Side-chain substitutions in a nanobody directed at the toxin HipA

The surface that this nanobody covered on the bacterial toxin HipA was built from several helices and their neighboring loops. It offered acidic side chains, a lysine, patches of nonpolar surface, and exposed backbone where a helix ran out into a loop. All structures and binding outcomes described here were predicted by computer, not measured.

Target sequence: MVVNALAVGCGLNVAATQARKFASDHHCFMVRRFDRTDAGQRLHFASAMTLTRHQDGDDYSTGVSYLELAEVLIRNGAQTKADLQELWSRIVFNILVFNSDDHLRNHGFILVPGKGWRLSEAYDINPVPRADGLKLNITEADNALDMELAREVAEYFRLKLTDADEIIASFRGIVSQWRTIADSLTLPYREQEQMAEAFRCAM

Starting nanobody: QLQLVESGGGLVQAGGSMRLSCAASGSIRIRKFGWHRQAPGKQRELVAAIWLSNTYYDDSVKGRFTISRDNTKNTVYLQMNSLKVEDTAVYYCARLRSWYSGEAAYWGQGTQVTVSS

Predicted structure:
């Protein structure tokens, strides 16, 4: 809940999720279907594993990178520039909140008939506060949780470095206020202390 | 919180032009903004959006409407040319939560645009 609220505040295209407060009675997720339009038209979804020809479990150690997701959009994207800029912004957010368990299975694309693939909404954002690196490389071979790597590839994702730096600064400012968000969600102090290390890169 | 104030609406003859302005109370540079419209008895619909150098236009306005922004004035614009009676609506500026769906996080108060024949 805290992380999802931070992602929304950052302006990321995130899937809707339900608050955890339903877990005490039964677990109920209301995740908006992204394979259909509001008018009910079926949208064809394909996982990143399918479009990059990887298997579940392939990750940084077998050479898998965010650059391969970018290549799907570069080669076959319906709105390549916008989606590359969104994908890069997700990398920045993942670094700031230690969403290091961001596997290929967490990424997908929606086919727009006659136009190509769109990046799907982000889903399954979960901090792993003590991870040593991302599950996907940021460059060809480097998966470090390091904002300088994100800056290094920003132009590949069609962001001017000045815009990239402003996005980084904006996201850092928003994520740094995570306790205010946690307080507004009435998260107990003990639970906040358990989360705190995940946000250290924004502090 | 973020406030959005539209201006520039009014009465115009079919075939005419009008420019709407949306003043934001904060920085717009890296944010996603759109113009929605609501005709009488219709649902509110996204007609144009802007984010960084990306633009989107609904097919009904493509080639006639131009969205733009001035980051130094924190203002988003909608230039409307070759107006049709069908363009009559209340126009709302919005900060978008989602580029994909056009869902708004914040709305302006709206400004009436009336196109007479």

Residues are numbered sequentially along each chain, not by an antibody scheme, and those of HipA are always marked as the target's. At the start, the binder's first recognition loop, CDR1, lay against the target helix bearing D163 and E166. CDR2 met the target helix bearing K81 and Q85, and CDR3 reached target V8, N13 and Q79. Each variant was made from the running best, initially the starting nanobody.

The first substitution was R31F, in CDR1, and its predicted effect was a much tighter hold on the target. The arginine had hydrogen-bonded to target S170, whereas the phenylalanine packed against target C10, suggesting that this spot suited a nonpolar ring better than a flexible, charged chain. Elsewhere, binder R29, K32 and R95 gained contacts with target D163, N13 and the V8 backbone, respectively. This variant became the running best.

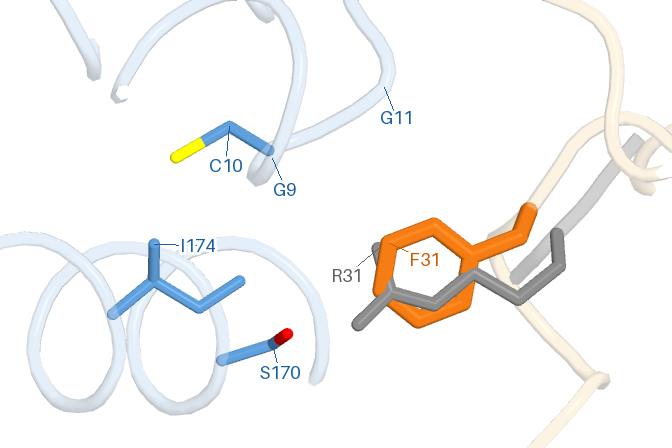
R31F beside target C10, S170 and I174, with the old side chain in gray, the new one in orange and target residues in blue. Dashes in these pictures mark polar contacts in a single prediction; a bond that most other predictions lack is treated as absent in the text.

For I30G, the computed result was far weaker binding. The isoleucine had rested against target E166 and I167, while glycine, having no side chain, offered only a backbone hydrogen bond to target E166. Some new contacts formed nearby, but binder R29 lost its salt bridges to target D163 and E166. The isoleucine probably both covered the helix and steadied CDR1, and it was retained.

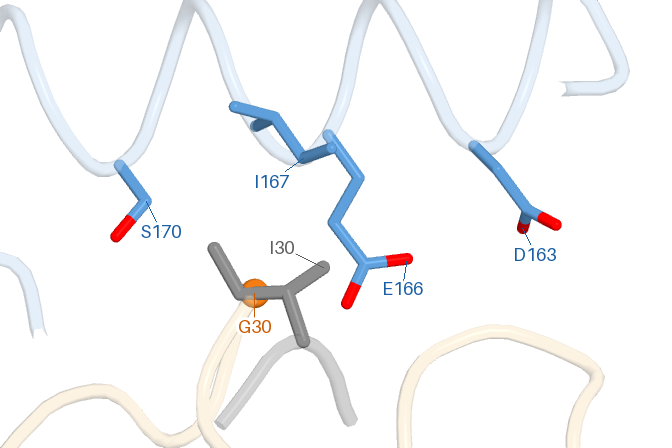
I30G with target D163, E166, I167 and S170.

According to the model, K32V severely impaired recognition of the target. The lysine had formed a salt bridge with target E86 and hydrogen bonds to target N13 and the G11 backbone. With valine, the binder could not be placed reliably. A short hydrocarbon side chain presumably lacked both the reach and the charge to link these groups, and K32 stayed.

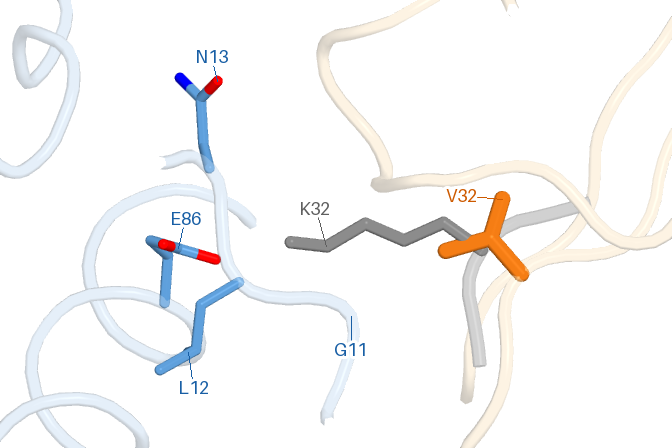
K32V with target G11, N13 and E86.

The prediction for S98P, in CDR3, was that binding fell sharply. The serine had lain against target N13 and E121, hydrogen-bonding to the latter, and the variant had no dependable binding position. Proline lacks a hydroxyl and restricts the backbone, so it may have distorted the loop. The substitution was set aside.

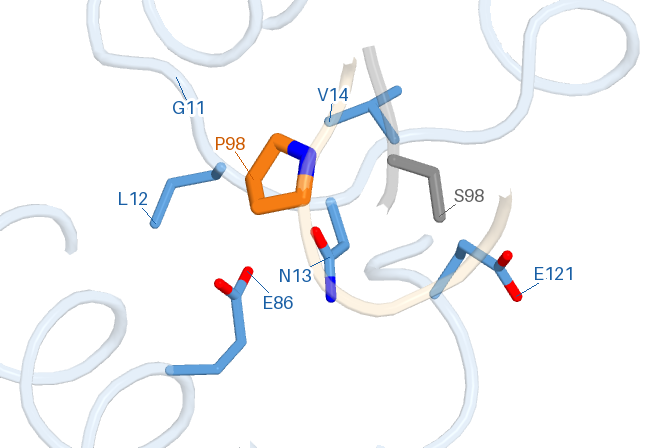
S98P laid onto the earlier design's pose, near target N13, V14 and E121.

The variant combining W99L and A105D was a stronger predicted binder than the running best. The tryptophan had hydrogen-bonded to target Q79 and, through its backbone, to target N13, whereas the leucine only grazed target A82. At binder position 105, aspartate packed against target V8, which alanine had scarcely reached. Binder R97 gained a hydrogen bond to the target V14 backbone and binder I30 met target S170, while binder K32 and S98 lost contacts. Neither substitution could be credited alone for this mixed exchange, and both were carried forward.

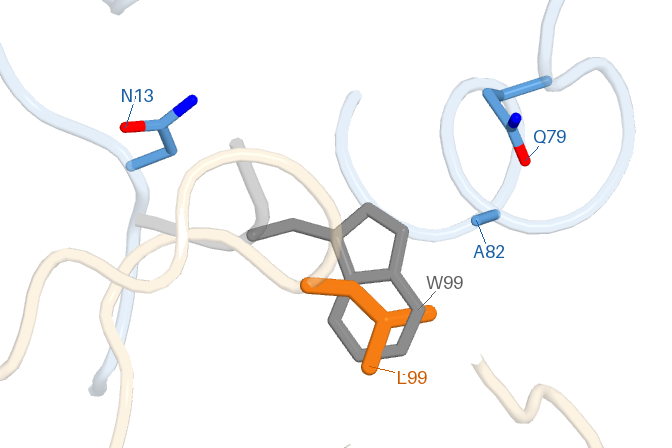
W99L with target N13, Q79 and A82.

Under K32Y and N54D, the modelled interface became much weaker. The tyrosine made no lasting contact in place of the lysine's bonds to target G11 and E86, and the binder adopted a different orientation. There the aspartate kept the asparagine's hydrogen bond to target Q85 and traded packing on target A82 for a salt bridge to target K81. Given K32V, losing the lysine was the likelier cause. Neither substitution was kept.

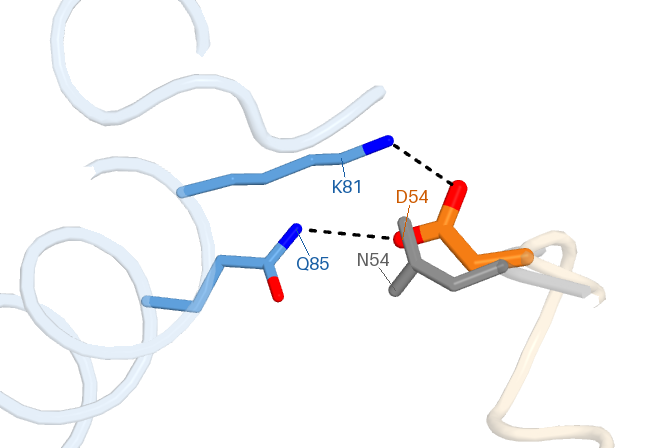
N54D near target K81 and Q85, with the old binder laid onto the new pose.

The next change was S27N with W51S, and the predicted hold on the target was far looser. Binder S27 had only brushed target E166, but binder W51 had spread across target A82, Q85 and E86. No convincing complex emerged for the variant. Removing the broad indole ring from the helix probably mattered more, although the pair was not separated. The running best stood.

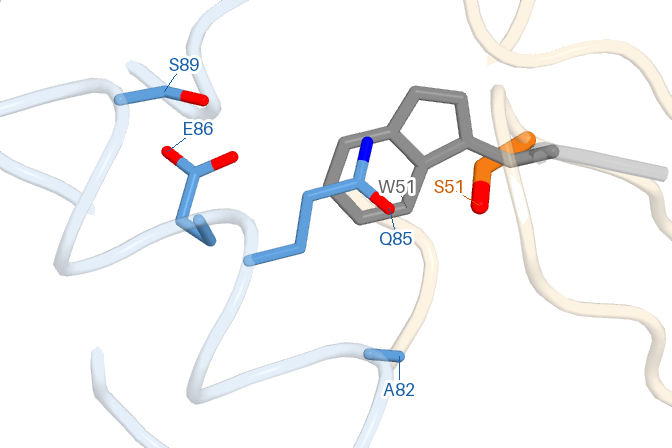
W51S with target A82, Q85, E86 and S89.

Computation for R95Q gave much weaker binding. The arginine had hydrogen-bonded to the backbone of target V8 and G9, while glutamine found no steady partner, and binder R29, L52 and D105 also lost contacts. Backbone carbonyls near the end of a helix are good partners for a positive group, and the shorter, neutral glutamine apparently could not serve them. R95 remained.

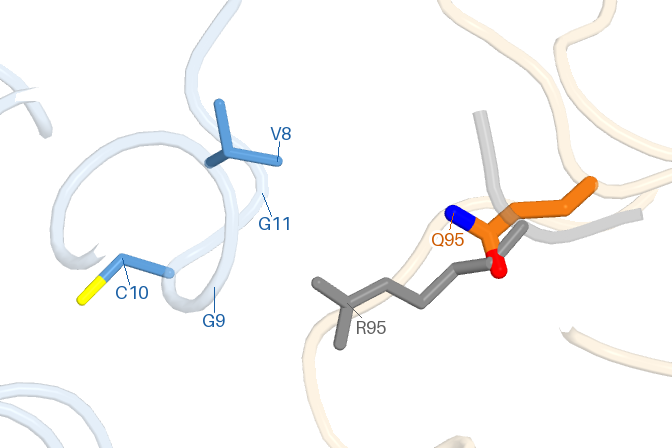
R95Q with target V8, G9, C10 and G11.

In the model, R29Q together with R95Y greatly impaired recognition. Binder R29 had formed salt bridges with target D163 and E166 and a hydrogen bond to the target T162 backbone, while binder R95 had held the backbone of target V8 and G9. With both charges gone, the binder's placement was uncertain. The result agreed with R95Q but left the separate cost of R29Q unknown, and the pair was dropped.

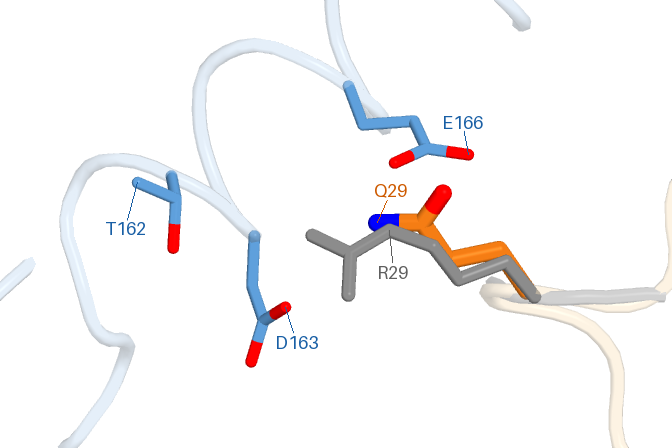
R29Q laid onto the earlier design's pose, near target T162, D163 and E166.

For K32V with L96A, predicted binding was steeply down. The lysine's links to target G11 and E86 were again removed, whereas the leucine had made only glancing contact with target G11. No reliable arrangement was found. Because K32V alone had behaved similarly, this discarded variant said little about L96A.

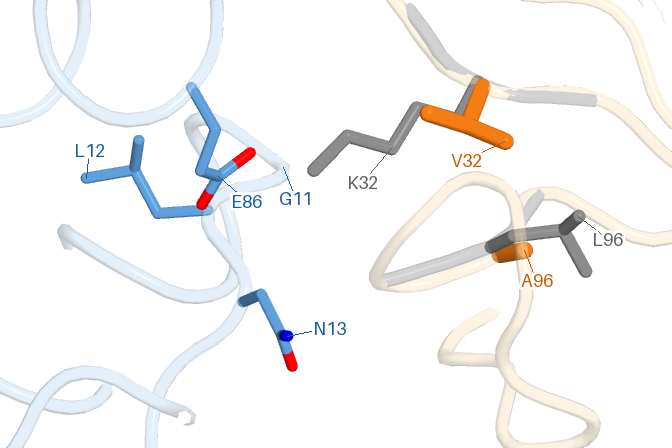
K32V and L96A laid onto the earlier design's pose, near target G11, N13 and E86.

The variant carrying R29T and Y100S was expected to be a far weaker binder than the running best. It gave up the arginine that had paired with target D163 and E166 and the ring that had leaned on target R118, and it could not be positioned with confidence. Either loss may have been responsible, so the result ranked only the pair, which was not kept.

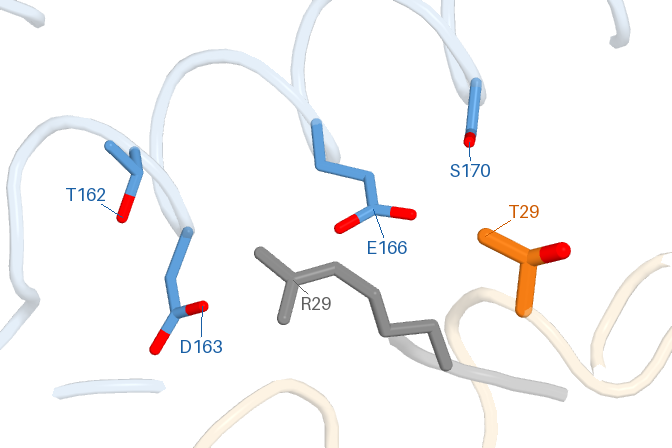
R29T with target T162, D163, E166 and S170.

With R97V and Y100D, the computed interface weakened greatly. Valine lost the arginine's hydrogen bond to the target V14 backbone and merely skimmed target G11 and N13. Aspartate replaced the tyrosine's packing on target R118 with a salt bridge and also hydrogen-bonded to target Q79. Meanwhile, binder R95 and D105 let go of the region around target V8. The new charge pair evidently did not make up for a loosened CDR3, and the running best was unchanged.

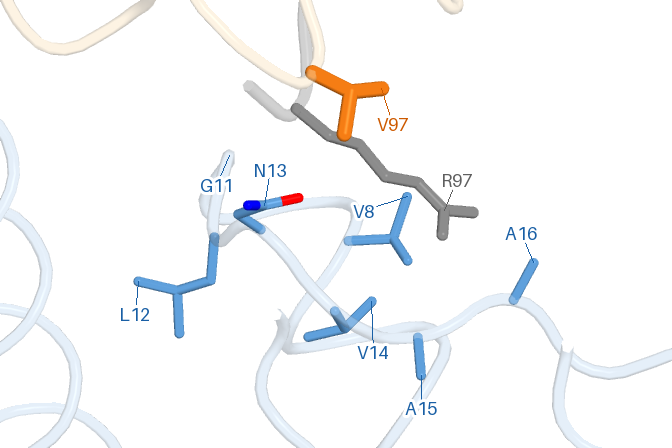
R97V with target V8, G11, N13 and V14.

The substitution F31H loosened the predicted hold on the target. In the running best, the phenylalanine lay against both target C10 and I174, but histidine kept only the former contact. As with the original arginine, a more polar side chain seemed less suited to this nonpolar patch. F31 was retained.

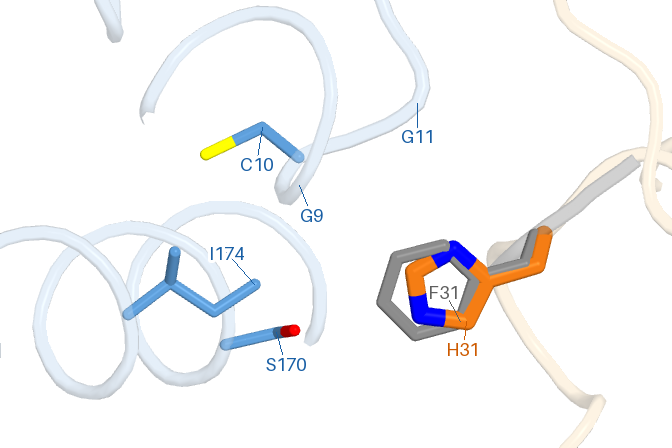
F31H with target C10, S170 and I174.

For I30N with L52H, computed binding was far weaker. The asparagine left the isoleucine's place on target E166 and I167, meeting target C10 and F171 and hydrogen-bonding to target S170. The histidine moved onto target E166 and I167, away from the leucine's partners, target Q85 and D163. The whole binder shifted, and its R29 and F31 lost contacts. The two aliphatic side chains may have helped hold it in register, and both stayed.

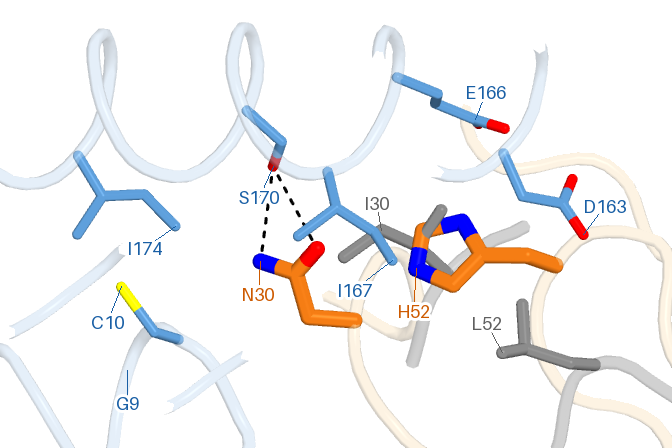
I30N and L52H with target C10, D163, E166, I167 and S170.

The model indicated that R95L with Y106F badly impaired recognition. Leucine could not supply the arginine's hydrogen bonds to target V8 and G9, while the tyrosine had hardly touched target G9. The variant had no trustworthy bound position. In light of R95Q, the arginine was probably the larger loss, and the pair was rejected.

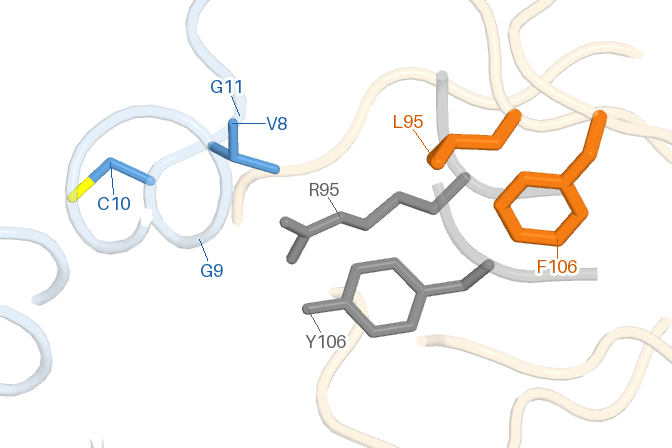
R95L and Y106F with target V8, G9, C10 and G11.

The prediction for S53D with E103V was that binding rose. The serine had hydrogen-bonded to target K81. The aspartate packed against that lysine, formed a salt bridge and a backbone hydrogen bond with it, and also hydrogen-bonded to target Q85. Valine made no steady contact, but it removed a negative charge that had sat close to target E121. Added attraction and relieved repulsion could both have contributed, and the pair entered the running best.

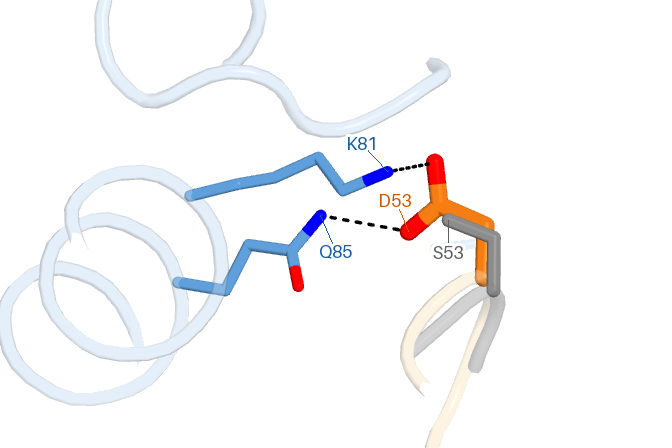
S53D with target K81 and Q85.

The I30V variant was about the same as the running best in predicted binding. Valine still packed against target E166 and I167, although contact with target S170 disappeared, as did the salt bridge from binder R29 to target E166. Unlike glycine, a smaller branched side chain seemed sufficient here. With no clear gain, I30 was kept.

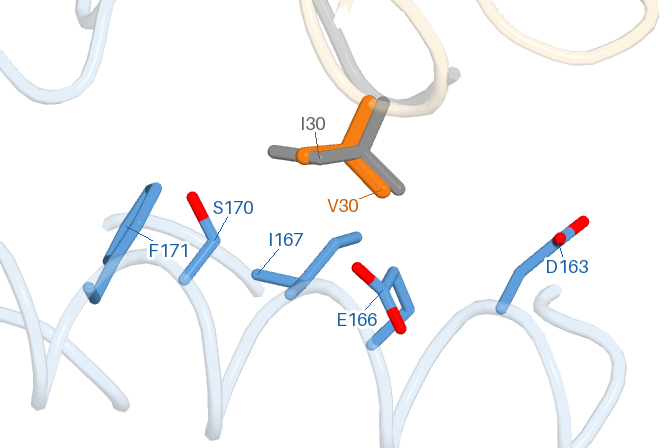
I30V with target E166, I167 and S170.

Under L96F, the modelled interface became weaker. Leucine and phenylalanine each only grazed target G11, so the contacts did not explain the difference. L96 remained.

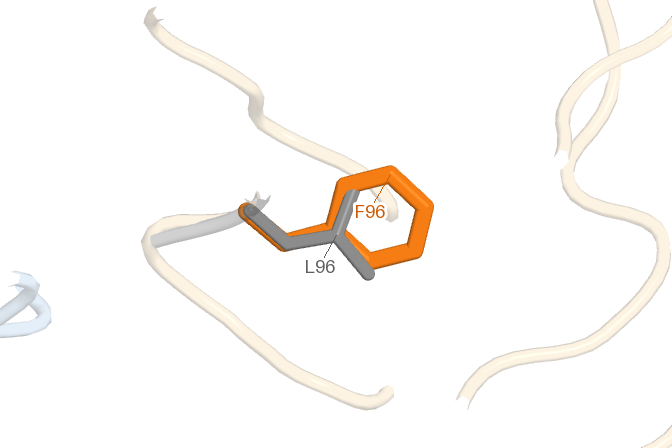
L96F, with no target residue close enough to be drawn.

The best design overall carried R31F, S53D, W99L, E103V and A105D. It was predicted to bind far better than the starting nanobody, and its interface was modelled with confidence.

Final nanobody: QLQLVESGGGLVQAGGSMRLSCAASGSIRIFKFGWHRQAPGKQRELVAAIWLDNTYYDDSVKGRFTISRDNTKNTVYLQMNSLKVEDTAVYYCARLRSLYSGVADYWGQGTQVTVSS

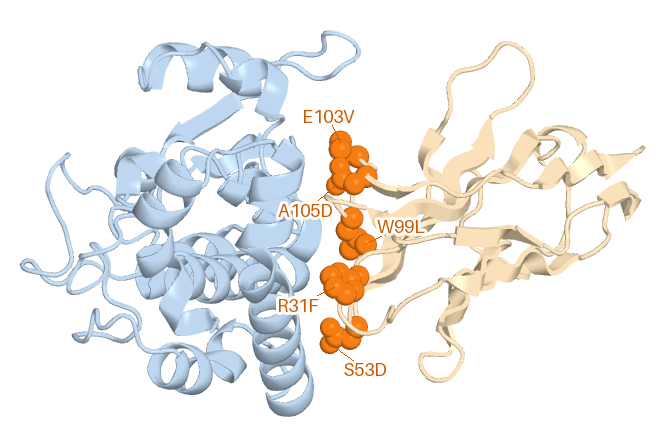
The whole final complex, with the target in pale blue, the binder in pale orange and the side chains that differ from the start as orange spheres.

Taken together, the predictions favored long, positive side chains at binder positions 32 and 95: lysine to join target E86 and the G11 backbone, and arginine for the backbone of target V8 and G9. They also favored nonpolar packing from CDR1, with phenylalanine at 31 against target C10 and I174, and isoleucine or valine at 30 against target E166 and I167.

Evidence from paired substitutions was less direct. It supported binder R29 beside the acidic target D163 and E166, binder W51 and L52 around target Q85, binder D53 opposite target K81, and binder R97 at the target V14 backbone. In CDR3 it also supported keeping Y100, pairing L99 with D105, and leaving position 103 uncharged near target E121. The predictions disfavored glycine at binder position 30, arginine or histidine at 31, phenylalanine at 96, proline at 98, and every variant that gave up K32 or R95.